# Swapping side chains on a minibinder for cyclic pyranopterin monophosphate synthase

The target was cyclic pyranopterin monophosphate synthase from Campylobacter jejuni.

Target sequence: MKLSHLDEKNHPKMVDVSDKNITSRIATASGMIYMSQEAFDVIKNNTAKKGPVLQTAIIAAIMGAKKTSEIIPMCHPLMLSKVETNIVEFVKECAFKLIVTVKCEGKTGVEMEALSGVSIGLLTIYDMIKAIDKSMRITDIVLESKEGGKSGKFVRS

Starting binder: QKIYNFGGVDLEELFKEIEKGDGEKMFFKYYAKLLDVLIEYLNDDDEEIRKLAEETIEAMAELKSGEITVEDLKKIIKKLIKQVNQ

Structure prediction before any mutation:
Amino acid sequence: MKLSHLDEKNHPKMVDVSDKNITSRIATASGMIYMSQEAFDVIKNNTAKKGPVLQTAIIAAIMGAKKTSEIIPMCHPLMLSKVETNIVEFVKECAFKLIVTVKCEGKTGVEMEALSGVSIGLLTIYDMIKAIDKSMRITDIVLESKEGGKSGKFVRS
Amino acid sequence: QKIYNFGGVDLEELFKEIEKGDGEKMFFKYYAKLLDVLIEYLNDDDEEIRKLAEETIEAMAELKSGEITVEDLKKIIKKLIKQVNQ
Repeated sequence: MKLSHLDEKNHPKMVDVSDKNITSRIATASGMIYMSQEAFDVIKNNTAKKGPVLQTAIIAAIMGAKKTSEIIPMCHPLMLSKVETNIVEFVKECAFKLIVTVKCEGKTGVEMEALSGVSIGLLTIYDMIKAIDKSMRITDIVLESKEGGKSGKFVRS
Repeated sequence: QKIYNFGGVDLEELFKEIEKGDGEKMFFKYYAKLLDVLIEYLNDDDEEIRKLAEETIEAMAELKSGEITVEDLKKIIKKLIKQVNQ
């Protein structure tokens, strides 16, 4: 009795097959921005002319993650449950690390949302400080971890 | 290594401080704290709160560019406070 045929006993649609594919998806990405001592101090002291740099970058990261499907071709729109952000300061290197974690209930992973959030957040830091330091370097945009998909859990070593 | 955490600001209390003075001066005095509040609301469980937070951020940018007045921004913030207090 196999269909050909998935027959009515296999009512994938009536048994909410779509619900069986919906899982909790989470991904974490990070990236670095390196700068001059002068630019670094302006950010730390919250004295940038364009306003609060780190808060603005966090807002941009959150909104960028939510809008990823508008920019990344073949990325489907998702309703993101949470976009968490952390910024870590590296005093000796005059650098900041932006960490973005995205969570969604859905059928596809959210690693592109996390990576896009990091990318847009770091670009926002660059934009707000570029008058002081045009030689800033955005580096090491990486996926740190993901879980919840069929491919299983990934954690960067 | 310092980890930055933003948030933990009460919007209604902040808005009361903003309303004590007049005009754009009070808004820019509290600009960073407004952003701290909005970072939290961008992740609120209520979709309408998230939407109003985005509108507030856009309005703050428009105020900085001179496209709207502080009174226009205050109206949007009042909607957000009302939705939060529901």

Every structure and effect described here was predicted by a model, and no binding was measured.

## The N-terminus and first strand

The first variant, Q1N, was disfavored by the calculation. The binder's terminal Q1 had rested against target V88 and F90, whereas the shorter asparagine lay against E89 and F90. Binder Y4 also lost contact with target F96, and binder K64 lost its hydrogen bond to the backbone of target K50, which may explain the cost. The starting design remained the incumbent.

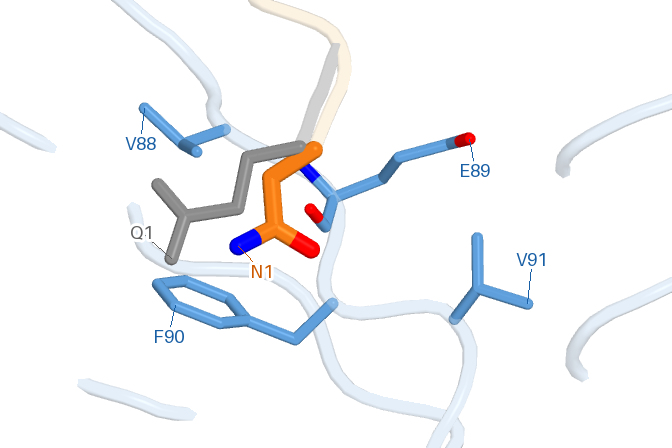
Q1N beside target V88, E89, F90 and V91, with the old side chain gray, the new one orange and target residues blue. Throughout, dashed lines are the polar contacts of just the one model drawn; some don't hold up in repeat predictions, and the text doesn't count them.

Q1L/K2N/E54V brought a large predicted loss. In the incumbent, binder K2 paired backbone to backbone with target E89, while binder E54, on helix 3, only grazed target M63 and K66. The model could not place this variant reliably, so its contacts offered no explanation.

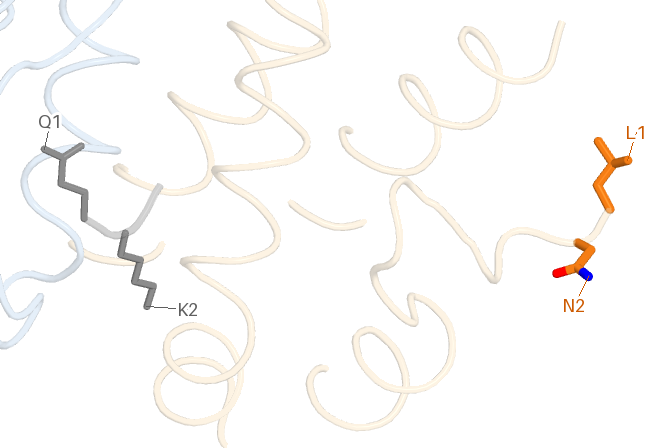
K2N and Q1L, with the old binder overlaid on the new pose and no target residue near enough to draw.

With Y4I/D36L/I39L/R50Y, computed binding went down sharply. Binder Y4 had nestled against target L54, I87, E89 and F96, hydrogen bonding to E89 and the I87 backbone. Isoleucine lacks both the ring and the hydroxyl, and D36L removed a group that bonded to target Q55. Either swap could have mattered, but the new pose was too uncertain to interpret.

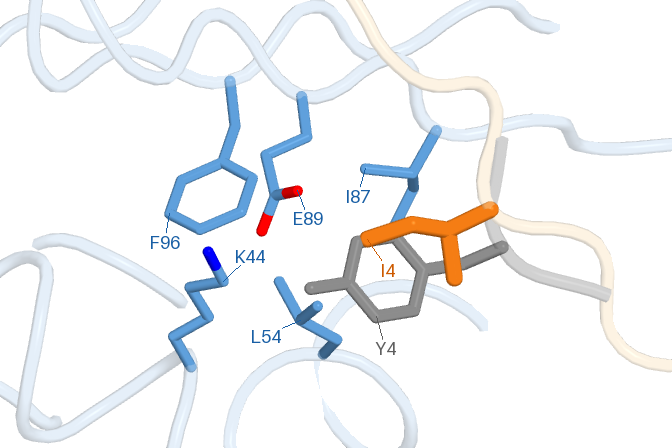
Y4I among target K44, L54, I87, E89 and F96.

## The helical face and the loop beside the strand

I3T/A32N/R50E/K64G was much less likely to bind, by the model. On binder helix 3, E50 replaced a like-charge encounter with target K66 by a salt bridge, but G64 gave up the hydrogen bond to target K50. On helix 2, N32 still met target P52, while D36 lost its bond to target Q55. The new charge pair evidently did not offset the other changes.

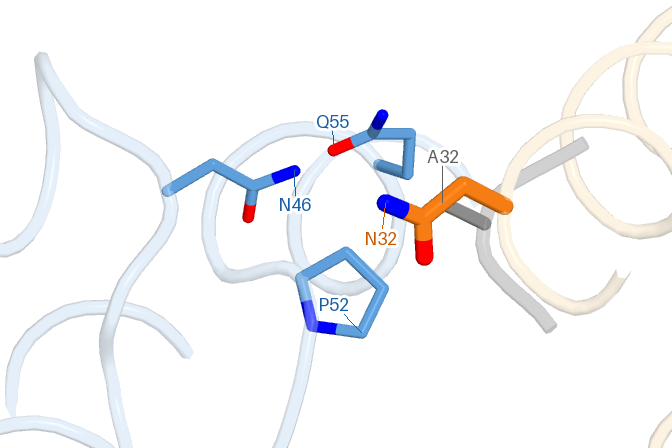
A32N near target N46, P52 and Q55.

A predicted loss followed N5S/E12K/D72E. Binder loop residue N5 had brushed target N86, and serine made no lasting contact. Binder positions 12 and 72 stayed off the target throughout. The bond from binder K64 to target K50 disappeared again, with no obvious link to any of these swaps.

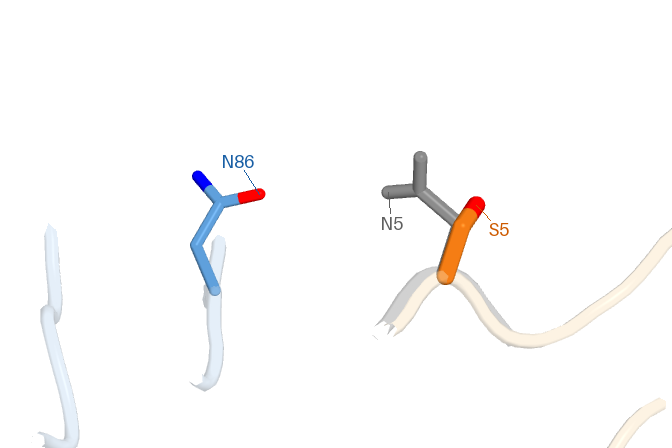
N5S beside target N86.

R50D alone lowered computed binding. Aspartate formed a salt bridge with target K66, and binder N5 gained a hydrogen bond to target N86, although binder Y4 slipped off target F96. These contacts did not readily explain the loss. One possibility is that the salt bridge repaid too little of the cost of drawing its charges out of water.

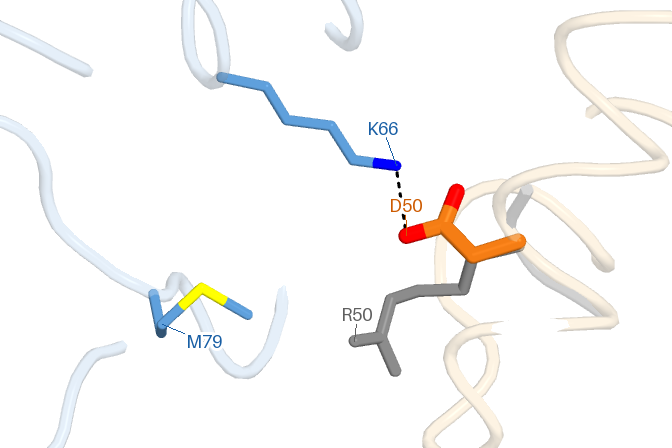
R50D with target K66 and M79.

The calculation strongly disfavored D36S/N43I/R50Y. Binder N43, on helix 2, had touched target K82 and V83 and hydrogen bonded to the V83 backbone. Isoleucine lay against target I62 and V83, but its side chain could not supply that bond. Binder S36 scarcely reached target Q55, while Y50 leaned on target K66. The lost hydrogen bonds may have outweighed the new packing.

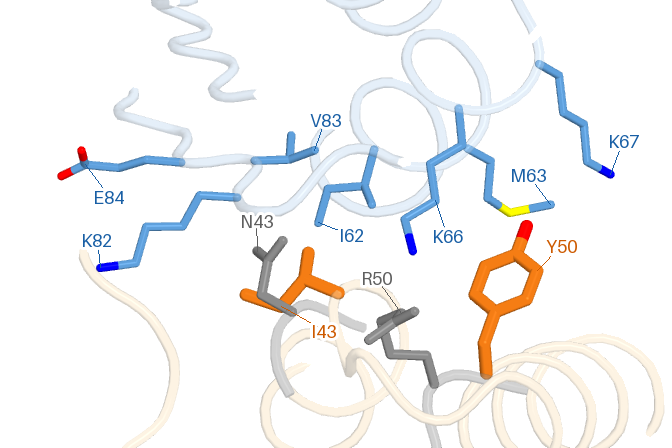
N43I and R50Y with target I62, M63, K66, K67, K82, V83 and E84.

## The edges of the interface

Q1N/Y31E/E40D/A61K gave a slight predicted gain and became the incumbent. Binder N1 again met target E89 and F90, and E31 kept the contact that tyrosine had made with target P52. Binder D40 and K61 had no stable target partners, and D36 lost its bond to target Q55. The contacts left the gain unexplained. Since Q1N alone had been disfavored, the benefit presumably depended on its companions.

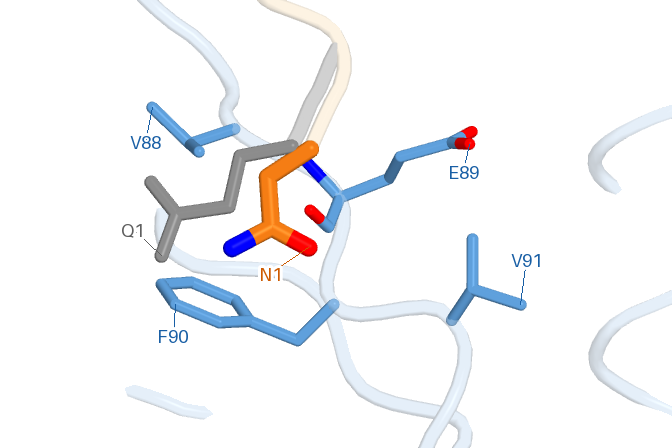
Q1N alongside target V88, E89, F90 and V91.

On this new background, N1F made binding less likely, by the model. Phenylalanine settled on target V88 instead of E89 and F90, and binder I3 lost its own packing against V88. The ring may simply have displaced a neighbor, so extra hydrophobic bulk bought nothing.

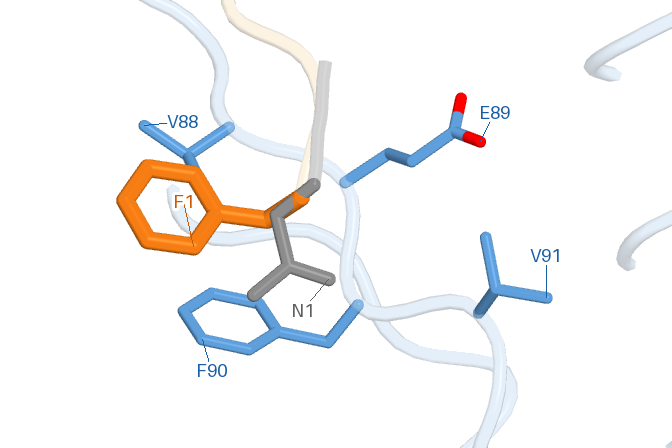
N1F next to target V88, E89, F90 and V91.

## The hydrophobic patch and helix 2

Computed binding fell steeply with K2N/F6Q/D36Q/N43F. Binder F6 had covered target L54, Q55 and I58, a largely nonpolar surface that probably suits glutamine poorly. N43F also removed the amide that bonded to target V83. No dependable pose emerged, and the loss could not be assigned to one swap.

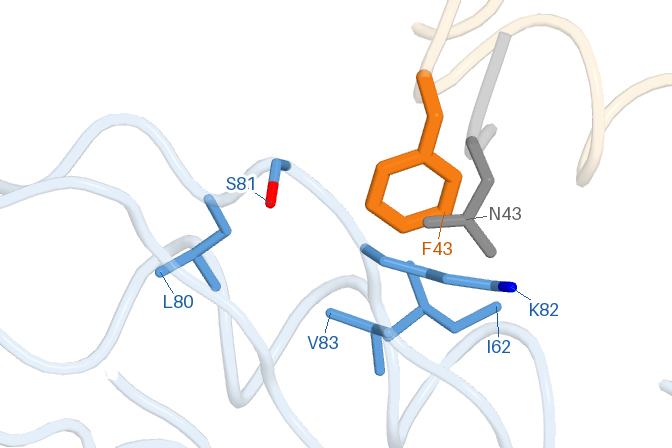
N43F with target I62, L80, S81, K82 and V83.

Y4I/F6A/L42W was heavily disfavored by the calculation. Binder I4 only skimmed target I87, and A6 made no lasting contact. The strand pairing shifted too, as binder K2 released target E89 and binder I3 bonded to the target I87 backbone. On helix 2, W42 reached target M63 as well as I59 and I62, apparently too little to replace both aromatic rings.

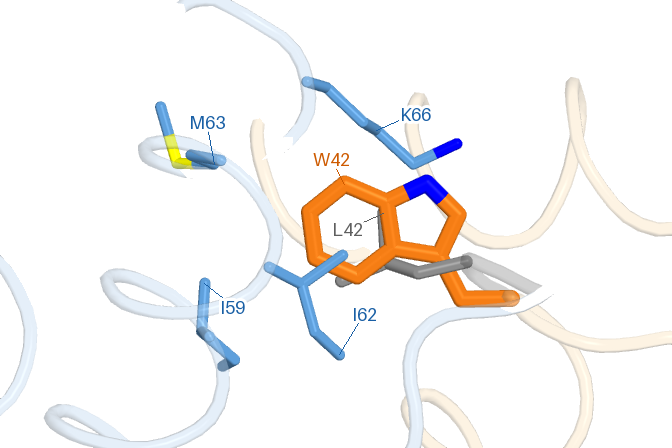
L42W against target I59, I62, M63 and K66.

The single swap N43E produced a predicted loss. Glutamate kept a hydrogen bond to the target V83 backbone and added a salt bridge with target K66, but no longer rested on target K82. Binder I3 also came away from target V88. A neutral amide seemed the better fit here, and, as with R50D, pairing with K66 did not ensure a gain.

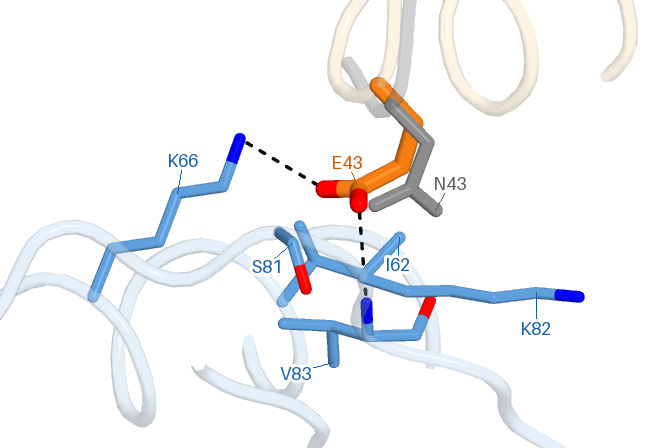
N43E among target I62, K66, S81, K82 and V83.

By the model, I3E/Y4A/L35V was far less likely to bind. The swaps put a charge where binder I3 had met target V88, removed the Y4 ring, and shortened binder L35, which had spanned target P52, Q55 and I59. Lost nonpolar packing was a plausible cause, though the variant's placement was unreliable.

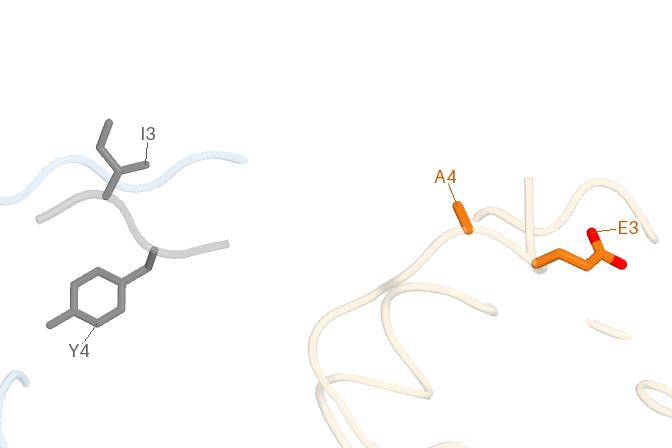
Y4A and I3E, with the old binder superimposed on the new pose and no target residue within drawing range.

## The target helix around Q55 and I59

D36E raised computed binding and was carried forward. In the incumbent, binder D36 had hardly reached target Q55, whereas glutamate both hydrogen bonded to it and packed against it. The charge was unchanged, so the reach of one extra methylene probably made the difference.

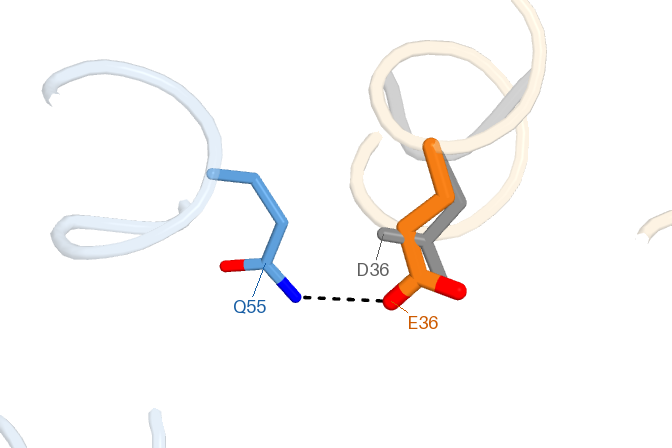
D36E beside target Q55.

At the same position, E36Y caused a large predicted loss. Tyrosine held no stable contact with the target, and binder F6 lost its packing on target L54. Size alone evidently did not suffice: target Q55 seemed to suit a flexible hydrogen bond acceptor better than a rigid ring. E36 stayed.

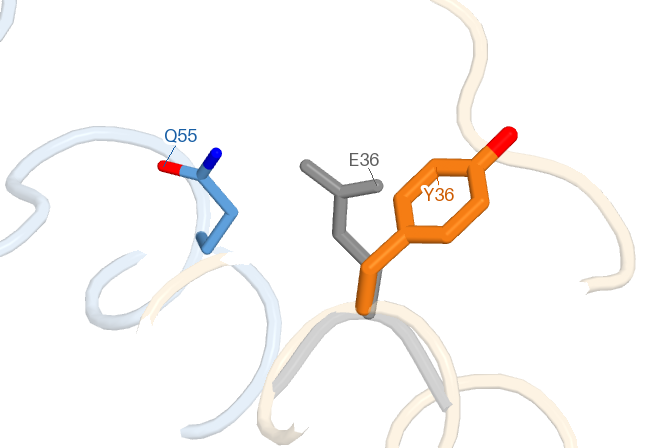
E36Y beside target Q55.

The calculation favored R50G/I57V/I81V, which replaced the incumbent. G50 removed the positive charge near target K66, binder V57 kept the contact with target I59, and binder V81 lay off the interface. Binder L42 gained packing on target M63 and binder E54 formed a salt bridge with target K67, although binder I39 left target Q55. Smaller side chains may have let helix 3 settle more comfortably, but no swap was isolated, and removing the repulsion had not been enough in R50D.

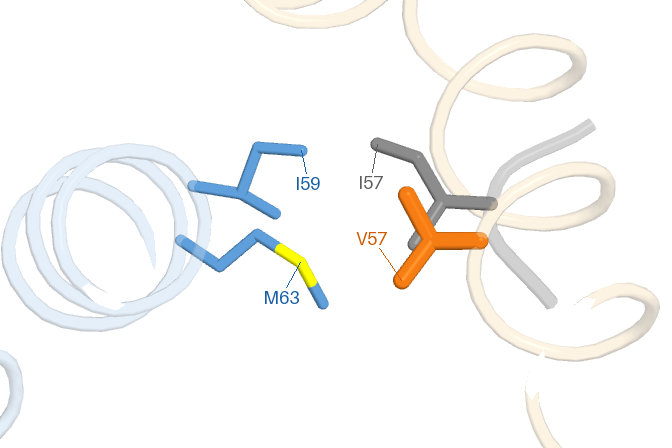
I57V with target I59 and M63.

## The whole interface

That last variant was the best overall, with a large predicted gain over the start. It carried Q1N/Y31E/D36E/E40D/R50G/I57V/A61K/I81V.

Final binder: NKIYNFGGVDLEELFKEIEKGDGEKMFFKYEAKLLEVLIDYLNDDDEEIGKLAEETVEAMKELKSGEITVEDLKKIIKKLVKQVNQ

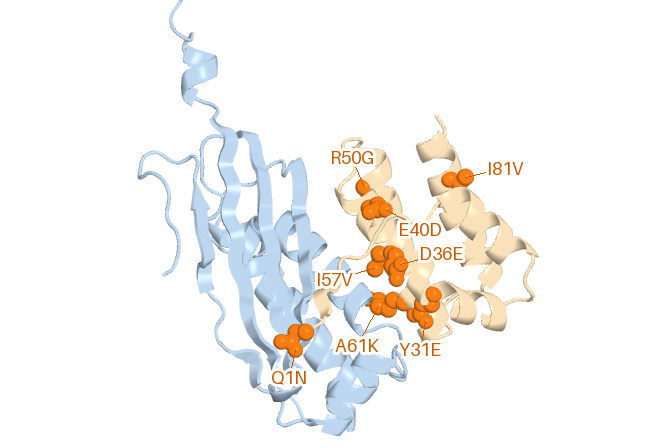
The final complex, with the target pale blue, the binder pale orange and side chains that differ from the start as orange spheres.

The predictions favored a binder strand paired through K2 and Y4 with target E89 and I87, with aromatic Y4 and F6 covering the surface around target L54. Along the target helix, they favored aliphatic side chains at binder positions 35, 39, 42 and 57, although these, like the aromatics, were only varied in combination. The clearest preferences were polar: glutamate at binder 36 for target Q55, and asparagine over glutamate at binder 43, beside the target V83 backbone. The best design also paired binder E54 with target K66 and K67, had glycine at 50, and kept binder K64 bonded to target K50.

The predictions argued against stripping the rings from binder positions 4 and 6, adding rings at 1 or 36, and assuming that a new salt bridge to target K66 would help by itself.